# Reading a nanobody interface, one mutation at a time

The target was an anti-sigma factor antagonist from Bacillaceae.

Target sequence: MIQLSYSISGEHIVIQLSGDLDIESTELIEQELIPMLEKYQSIRLDFEKVLFVDSSGIGILMFLVQTLQEQNKEITICNVTAEVMEVLKLLQIPEILGESIFA

Starting nanobody, numbered sequentially along the chain: EVQLVESGGGLVQAGGSLRLSCAASGFTGDALYMGWYRQAPGKQRVVVASIIGGGLIFYSNSVKGRFTISRDNAKNTVYLQMNSLKPEDTAVYYCAKLFNYGGISIRDLKWYWGQGTQVTVSS

The two are predicted to dock like this:
């Protein structure tokens, strides 16, 4: 189960994710996170405390990022661990979502 | 061996409809991400619609309300129903699935892409 914390600076918000990004996170992402983010124009997802992402987590990540990009928001992902980033690169996620979103 | 084959493309007048199909062979379970992408001449491939595990569906704003993504798990097939077509919808349409064939590790997870089907919408 993923937990969220956030800090706000003007129209910029940083979302710190903590725990596992898996299928049980789907309702939280759709029903809480995405609606909350509608009022912010700049969003940073902090992956420092995300140590594991399973196959469902990849799909949820794709959904979240694509949804925010379709809303014309500036989105970045930071502090991804080397292990998780290696998997994302193998799956060409940066190419699909846009390489500039990974900081 | 896993293969994805798109069909249902063609030439259609603006305002018309087409239904794309993406048949999969060699899959032994459900894909965790299934989607349709399109690439217009001289442009990058972009997402049109997708379904993820748990049943969440994404549509790009350019197609929302006109296109419907669906799946038939018994036939291992994903569909894209395209209504009210516009010349701007002209592109090669690709289906994609993210699937863990033959393994349980996330490192065995792989994208499978079809070869594409051309959709041309005349004004």
């Amino acid at each position: 189960m993923i937990q969220l914390s956030y800090s706000i600076s003007g129209e910029h918000i940083v979302i710190q994710l903590s725990g596992d990004l898996d299928i049980e996170s789907t309702e939280l992402i759709e029903q809480e996170l995405i609606p909350m983010l509608e009022k912010y124009q700049s969003i940073r997802l902090d992956f420092e405390k995300v140590l594991f992402v399973d196959s469902s987590g990849i799909g949820i990540l794709m959904f979240l990022v694509q949804t925010l990009q379709e809303q014309n928001k500036e989105i970045t992902i930071c502090n991804v661990t080397a292990e998780v980033m290696e998997v994302l690169k193998l799956l060409q996620i940066p190419e699909i979502l846009g390489e500039s979103i990974f900081a | 061996e896993v293969q994805l084959v798109e069909s249902g493309g063609g030439l259609v007048q603006a305002g018309g409809s087409l239904r794309l199909s993406c048949a999969a062979s060699g899959f032994t379970g459900d894909a965790l991400y299934m989607g349709w992408y399109r690439q217009a001449p001289g442009k990058q491939r972009v997402v049109v619609a997708s379904i993820i595990g748990g049943g969440l569906i994404f549509y790009s704003n350019s197609v929302k309300g006109r296109f419907t993504i669906s799946r038939d798990n018994a036939k291992n097939t994903v569909y894209l129903q395209m209504n009210s077509l516009k010349p701007e919808d002209t592109a090669v349409y690709y289906c994609a699935k993210l699937f863990n064939y033959g393994g349980i590790s996330i490192r065995d997870l792989k994208w499978y892409w079809g070869q594409g089907t051309q959709v041309t919408v005349s004004s």

Every structure and binding outcome here was computed rather than measured.

## 1. I106L in CDR3

The first candidate changed the nanobody's Ile106, which rested against Asp54, Ile58 and Val87 of the target. The binder bearing I106L was predicted to perform like the starting design, which stayed on as the current lead.

Leucine kept Asp54 and Val87 and traded Ile58 for the target's Val53 and Ser55. This patch seemed to accept either shape of hydrophobic side chain.

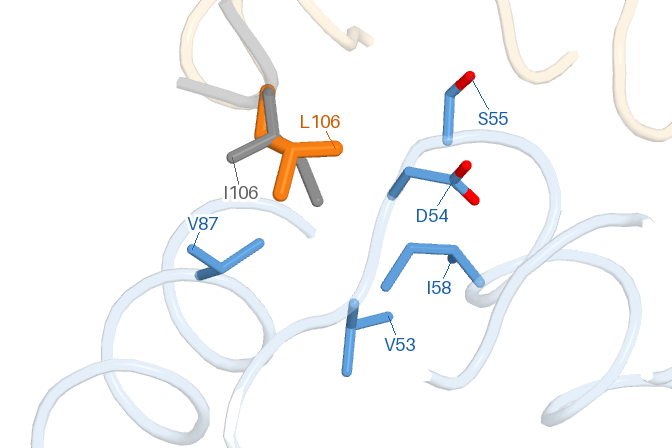
I106L, with the old side chain in gray, the new one in orange, and target residues Val53, Asp54, Ser55, Ile58 and Val87 in blue. Dashes in these pictures mark polar contacts in a single prediction; some don't hold up in repeat predictions, and the text doesn't count them.

## 2. F58R in CDR2

The binder's Phe58 lay along a target helix, touching Phe63, Gln66, Thr67 and Glu70. My reading of the prediction was that F58R weakened binding greatly.

The candidate could not be placed on the target with confidence, so there were no new contacts to interpret. A flexible, charged chain was probably a poor substitute for a flat, nonpolar ring.

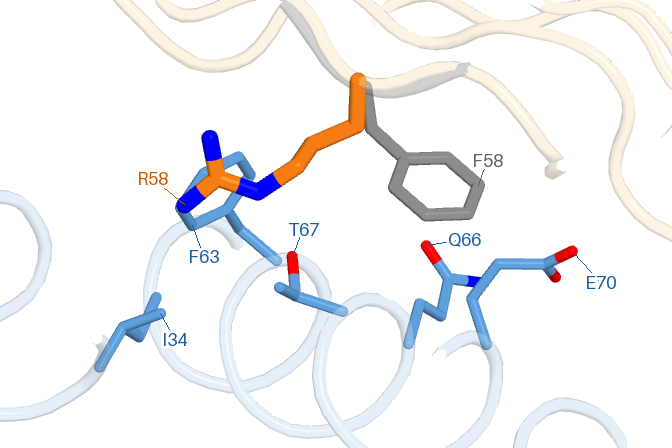
F58R laid onto the earlier design's pose, with target residues Ile34, Phe63, Gln66, Thr67 and Glu70.

## 3. L32V in CDR1

Leu32 of the binder sat against the target's Ser55. Computed against the current lead, L32V came out strongly positive for binding, and the mutation was carried forward.

Valine touched the same serine, so the contacts did not explain the gain. Its shorter, beta-branched side chain may have fitted the space more comfortably or steadied the loop.

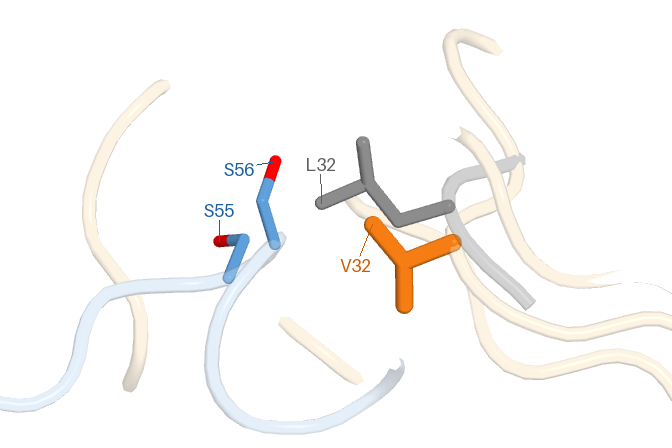
L32V beside target residues Ser55 and Ser56.

## 4. K110Y in CDR3

The binder's Lys110 had no lasting contact with the target. The prediction marked K110Y as affinity-reducing, and lysine stayed.

Tyrosine only grazed the target's Leu91. Elsewhere, binder residues Val32, Ile106 and Leu109 picked up the target's Ser56, Val53 and Ile58, respectively, which left the decline unexplained. Perhaps a charged side chain simply suited this position better than a ring with little to lean on.

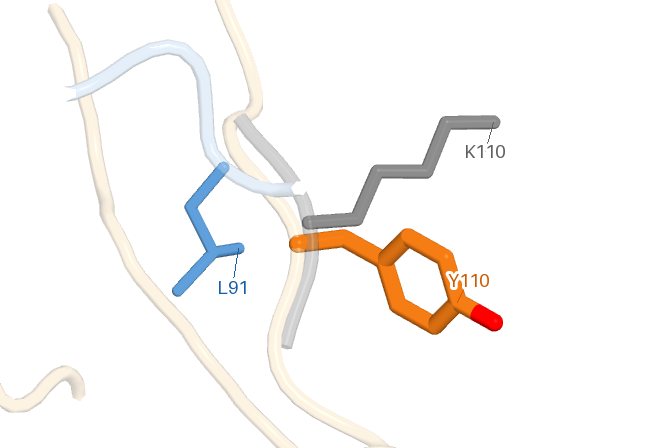
K110Y beside target residue Leu91.

## 5. Y33W in CDR1

In the current lead, Tyr33 touched the target's Met62 and hydrogen-bonded to its Gln66. Y33W was predicted to be roughly neutral for binding and was not adopted.

Tryptophan kept the Met62 contact but gave up the hydrogen bond. Aromatic rings pair well with methionine, so the ring may have mattered more here than tyrosine's hydroxyl.

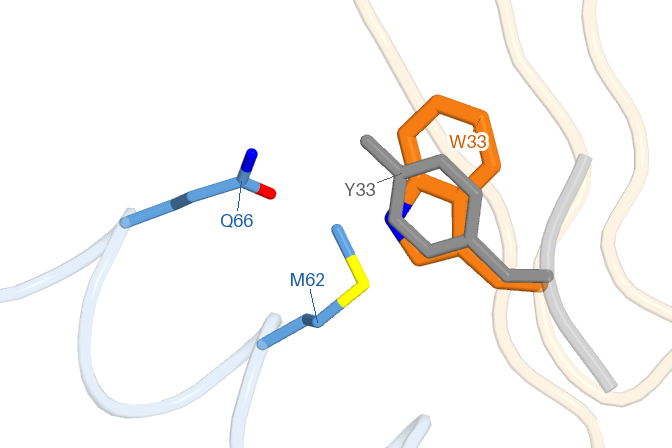
Y33W with target residues Met62 and Gln66.

## 6. L56H in CDR2

The binder's Leu56 nestled among Thr26, Glu30 and Phe63 of the target. The candidate carrying L56H was predicted to underperform the current lead by a wide margin.

Histidine kept those neighbors and added a hydrogen bond to Glu30. Tucking a polar ring against Phe63 means stripping water from it, and the new bond probably did not repay that cost.

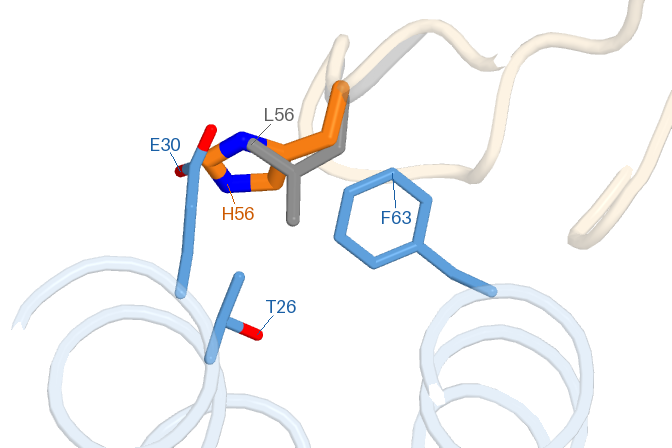
L56H among target residues Thr26, Glu30 and Phe63.

## 7. F58K in CDR2

This mutation returned to the binder's Phe58, the ring spanning the target's Phe63, Gln66, Thr67 and Glu70. Going by the computation, I expected F58K to weaken binding severely.

As with arginine, no reliable bound arrangement emerged. Glu70 might look like an invitation for a positive charge, but both results suggested that covering the helix with a nonpolar surface was worth more.

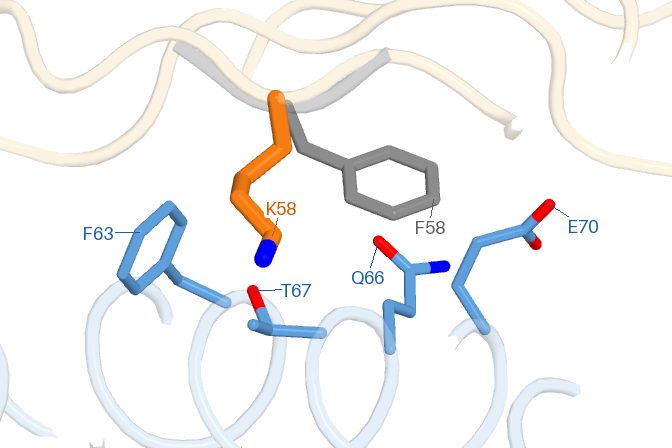
F58K laid onto the earlier design's pose, with target residues Phe63, Gln66, Thr67 and Glu70.

## 8. Y33L in CDR1

Here leucine replaced the binder's Tyr33, the partner of target residues Met62 and Gln66. The computed comparison of Y33L with the current lead was negative for binding.

Leucine still reached Met62 but could not hydrogen-bond to Gln66, and the binder's framework residues Tyr37 and Val47 lost that glutamine too. Since tryptophan had been tolerated, a large ring seemed to help seat the surrounding interface.

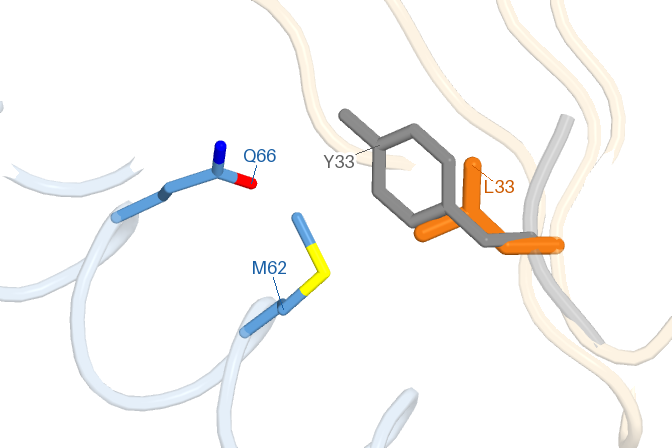
Y33L with target residues Met62 and Gln66.

## 9. W111S in CDR3

The binder's Trp111 pressed against the target's Met62 and Ile96 and donated a hydrogen bond to the backbone of its Leu91. W111S was classed as sharply reducing predicted affinity.

Serine merely brushed the target's Leu90 and Leu91. On the binder, Tyr37 met Ile96 but lost its bond to Gln66, while Leu98 reached Leu91. These shifts apparently could not replace an indole, which offers a broad hydrophobic face and a hydrogen bond donor in one side chain.

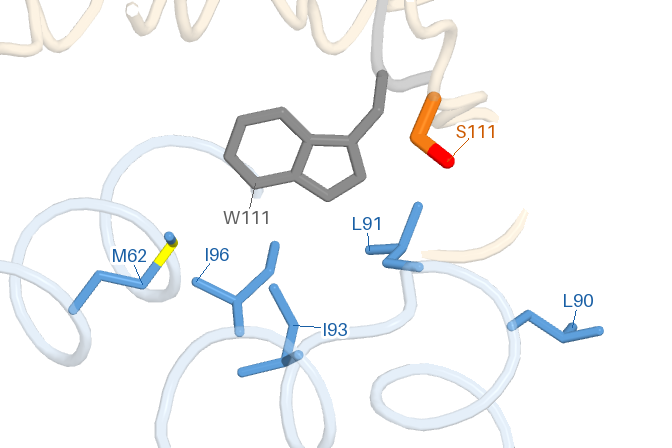
W111S with target residues Met62, Leu90, Leu91, Ile93 and Ile96.

## 10. L56K in CDR2

Lysine was next in place of the binder's Leu56, amid the target's Thr26, Glu30 and Phe63. Relative to the current lead, L56K was predicted to be highly detrimental to binding.

Lysine preserved those contacts and formed a salt bridge with Glu30. As with histidine, an attractive polar pairing seemed to be worth less than leucine's compact, water-avoiding fit.

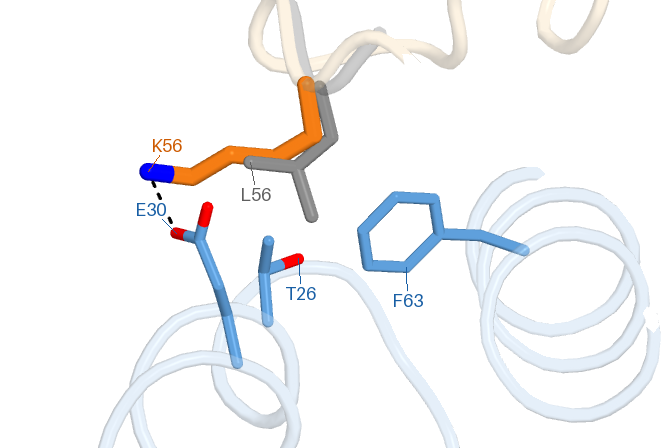
L56K among target residues Thr26, Glu30 and Phe63.

## 11. L98V in CDR3

Leu98 of the binder leaned on the target's Ile58. The nanobody bearing L98V fell far behind the current lead in predicted binding.

Valine made no consistent contact with the target, although the binder's Ile106 and Trp111 gained the target's Val53 and Leu91, respectively. The likely problem was reach. The same swap had helped at position 32, but here one carbon fewer may have left a gap between hydrophobic surfaces.

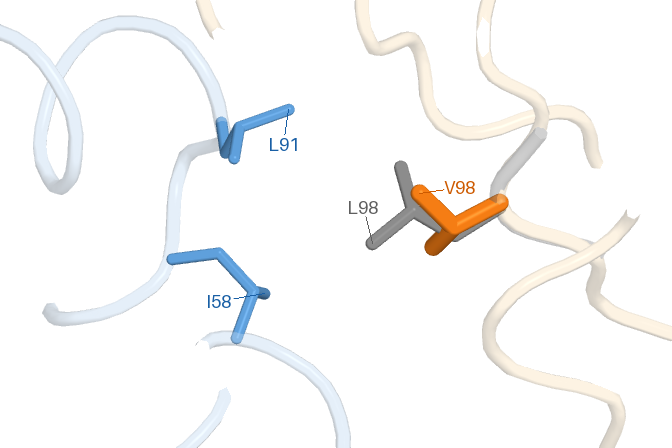
L98V with target residues Ile58 and Leu91.

## 12. Y33V in CDR1

This candidate put valine where the binder's Tyr33 met the target's Met62 and Gln66. My guess from the modelled result was that Y33V weakened binding.

Valine only skimmed the target's Gly59 and Met62. The binder's Tyr37 also lost its hydrogen bond to Gln66, and its Ile52 parted from the target's Ile60. Like leucine, valine was probably too small to support the neighboring contacts as a ring did.

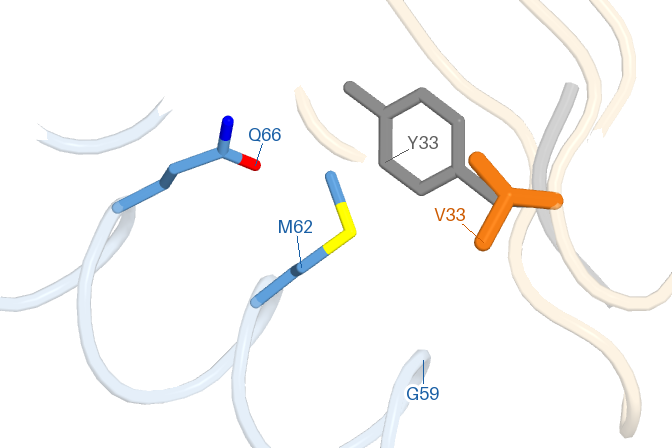
Y33V with target residues Gly59, Met62 and Gln66.

## 13. G53L in CDR2

The binder's Gly53 had no side chain and no persistent contact with the target. Computed against the current lead, G53L was positive for binding, and it joined L32V in the new lead.

Leucine reached the target's Ile23. Elsewhere, the binder's Val32 met Ser56, its Asn100 hydrogen-bonded to Ser55, and its Leu109 met Ile58. Covering an unused hydrophobic residue plausibly drove the gain, though those other adjustments may have contributed.

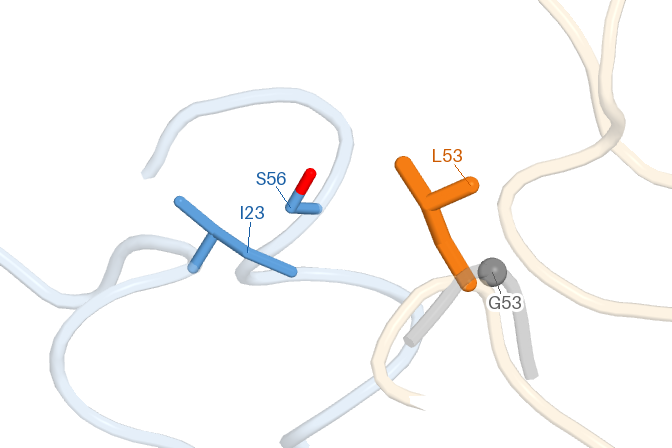
G53L with target residues Ile23 and Ser56.

## 14. L56R in CDR2

In the updated lead, Leu56 still sat against the target's Thr26, Glu30 and Phe63. The computed verdict on L56R was strongly affinity-reducing.

Arginine retained these partners and made a salt bridge to Glu30. Histidine, lysine and arginine had now each engaged that glutamate and each fared much worse, suggesting that the site behaved as a hydrophobic pocket despite the nearby charge.

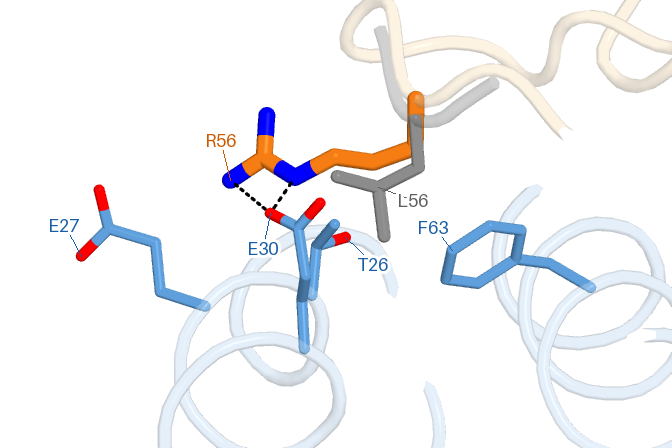
L56R among target residues Thr26, Glu27, Glu30 and Phe63.

## 15. L109S in CDR3

The binder's Leu109 bridged Ser55, Ile58 and Leu91 of the target. L109S was expected to be very damaging to binding relative to the current lead.

Serine kept only faint contact with Ser55 and Leu91. The binder's Asn100, Ile106 and Trp111 settled against the target's Ser55, Leu91 and Ile93, respectively, but this probably could not make up for the nonpolar bulk lost between Ile58 and Leu91.

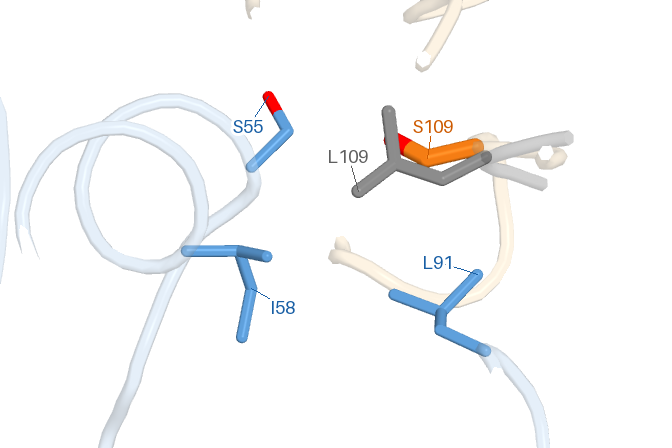
L109S with target residues Ser55, Ile58 and Leu91.

## 16. Y33Q in CDR1

Tyr33 of the current lead lay against the target's Met62 and Gln66 and hydrogen-bonded to the latter. The binder bearing Y33Q was predicted to perform far worse.

The nanobody adopted a different pose, in which glutamine touched the target's Leu91 and hydrogen-bonded to its backbone. That bond belonged to a rearranged interface, so it was no simple addition. The shift fitted the idea that an aromatic ring here helped hold the binder in place.

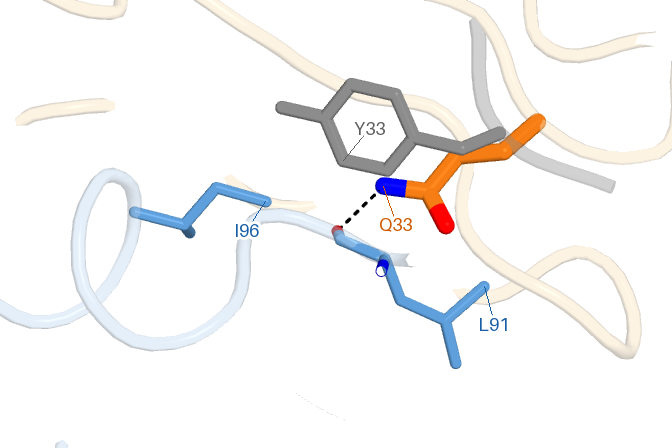
Y33Q with target residues Leu91 and Ile96, the old binder laid onto the new pose.

## What this target wants from a binder

The top-ranked design was L32V+G53L. Its predicted binding was far better than that of the starting nanobody, and its interface was modelled with confidence.

Final sequence: EVQLVESGGGLVQAGGSLRLSCAASGFTGDAVYMGWYRQAPGKQRVVVASIILGGLIFYSNSVKGRFTISRDNAKNTVYLQMNSLKPEDTAVYYCAKLFNYGGISIRDLKWYWGQGTQVTVSS

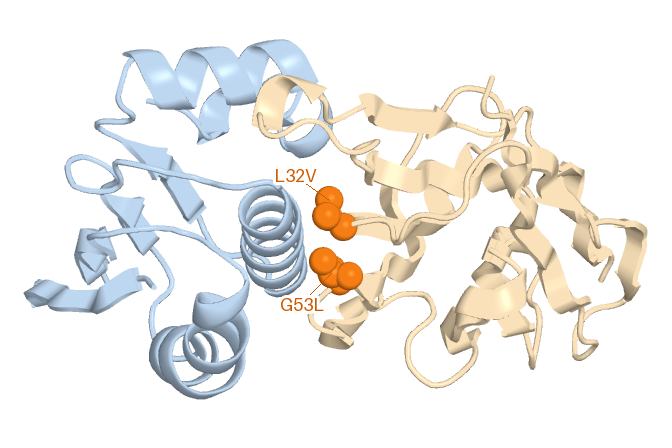
The whole final complex, with the target in pale blue, the binder in pale orange and the L32V+G53L side chains as orange spheres.

The predictions favored well-fitted nonpolar side chains across a mostly helical target surface. In CDR2, that meant leucine at 56 and phenylalanine at 58 around the target's Phe63, plus leucine at 53 to reach its Ile23. In CDR3, they favored leucines at 98 and 109 against the target's Ile58, and tryptophan at 111 to cover its Met62 and Ile96 while bonding to the Leu91 backbone. Position 106 accepted isoleucine or leucine. In CDR1, valine was preferred to leucine at 32, and position 33 did best with a large aromatic, either tyrosine or tryptophan.

Polar contacts completed the modelled interface, joining the binder's Tyr37, Asn61, Asn100 and Arg107 to the target's Gln66, Glu70, Ser55 and Glu86, respectively. Those binder positions were never mutated, so their importance remained untested.

The predictions argued against shrinking binder residues 33, 98, 109 or 111, against tyrosine at 110, and against trading the hydrophobic side chains at 56 or 58 for basic ones. Even where a new hydrogen bond or salt bridge formed at position 56, they favored plain leucine.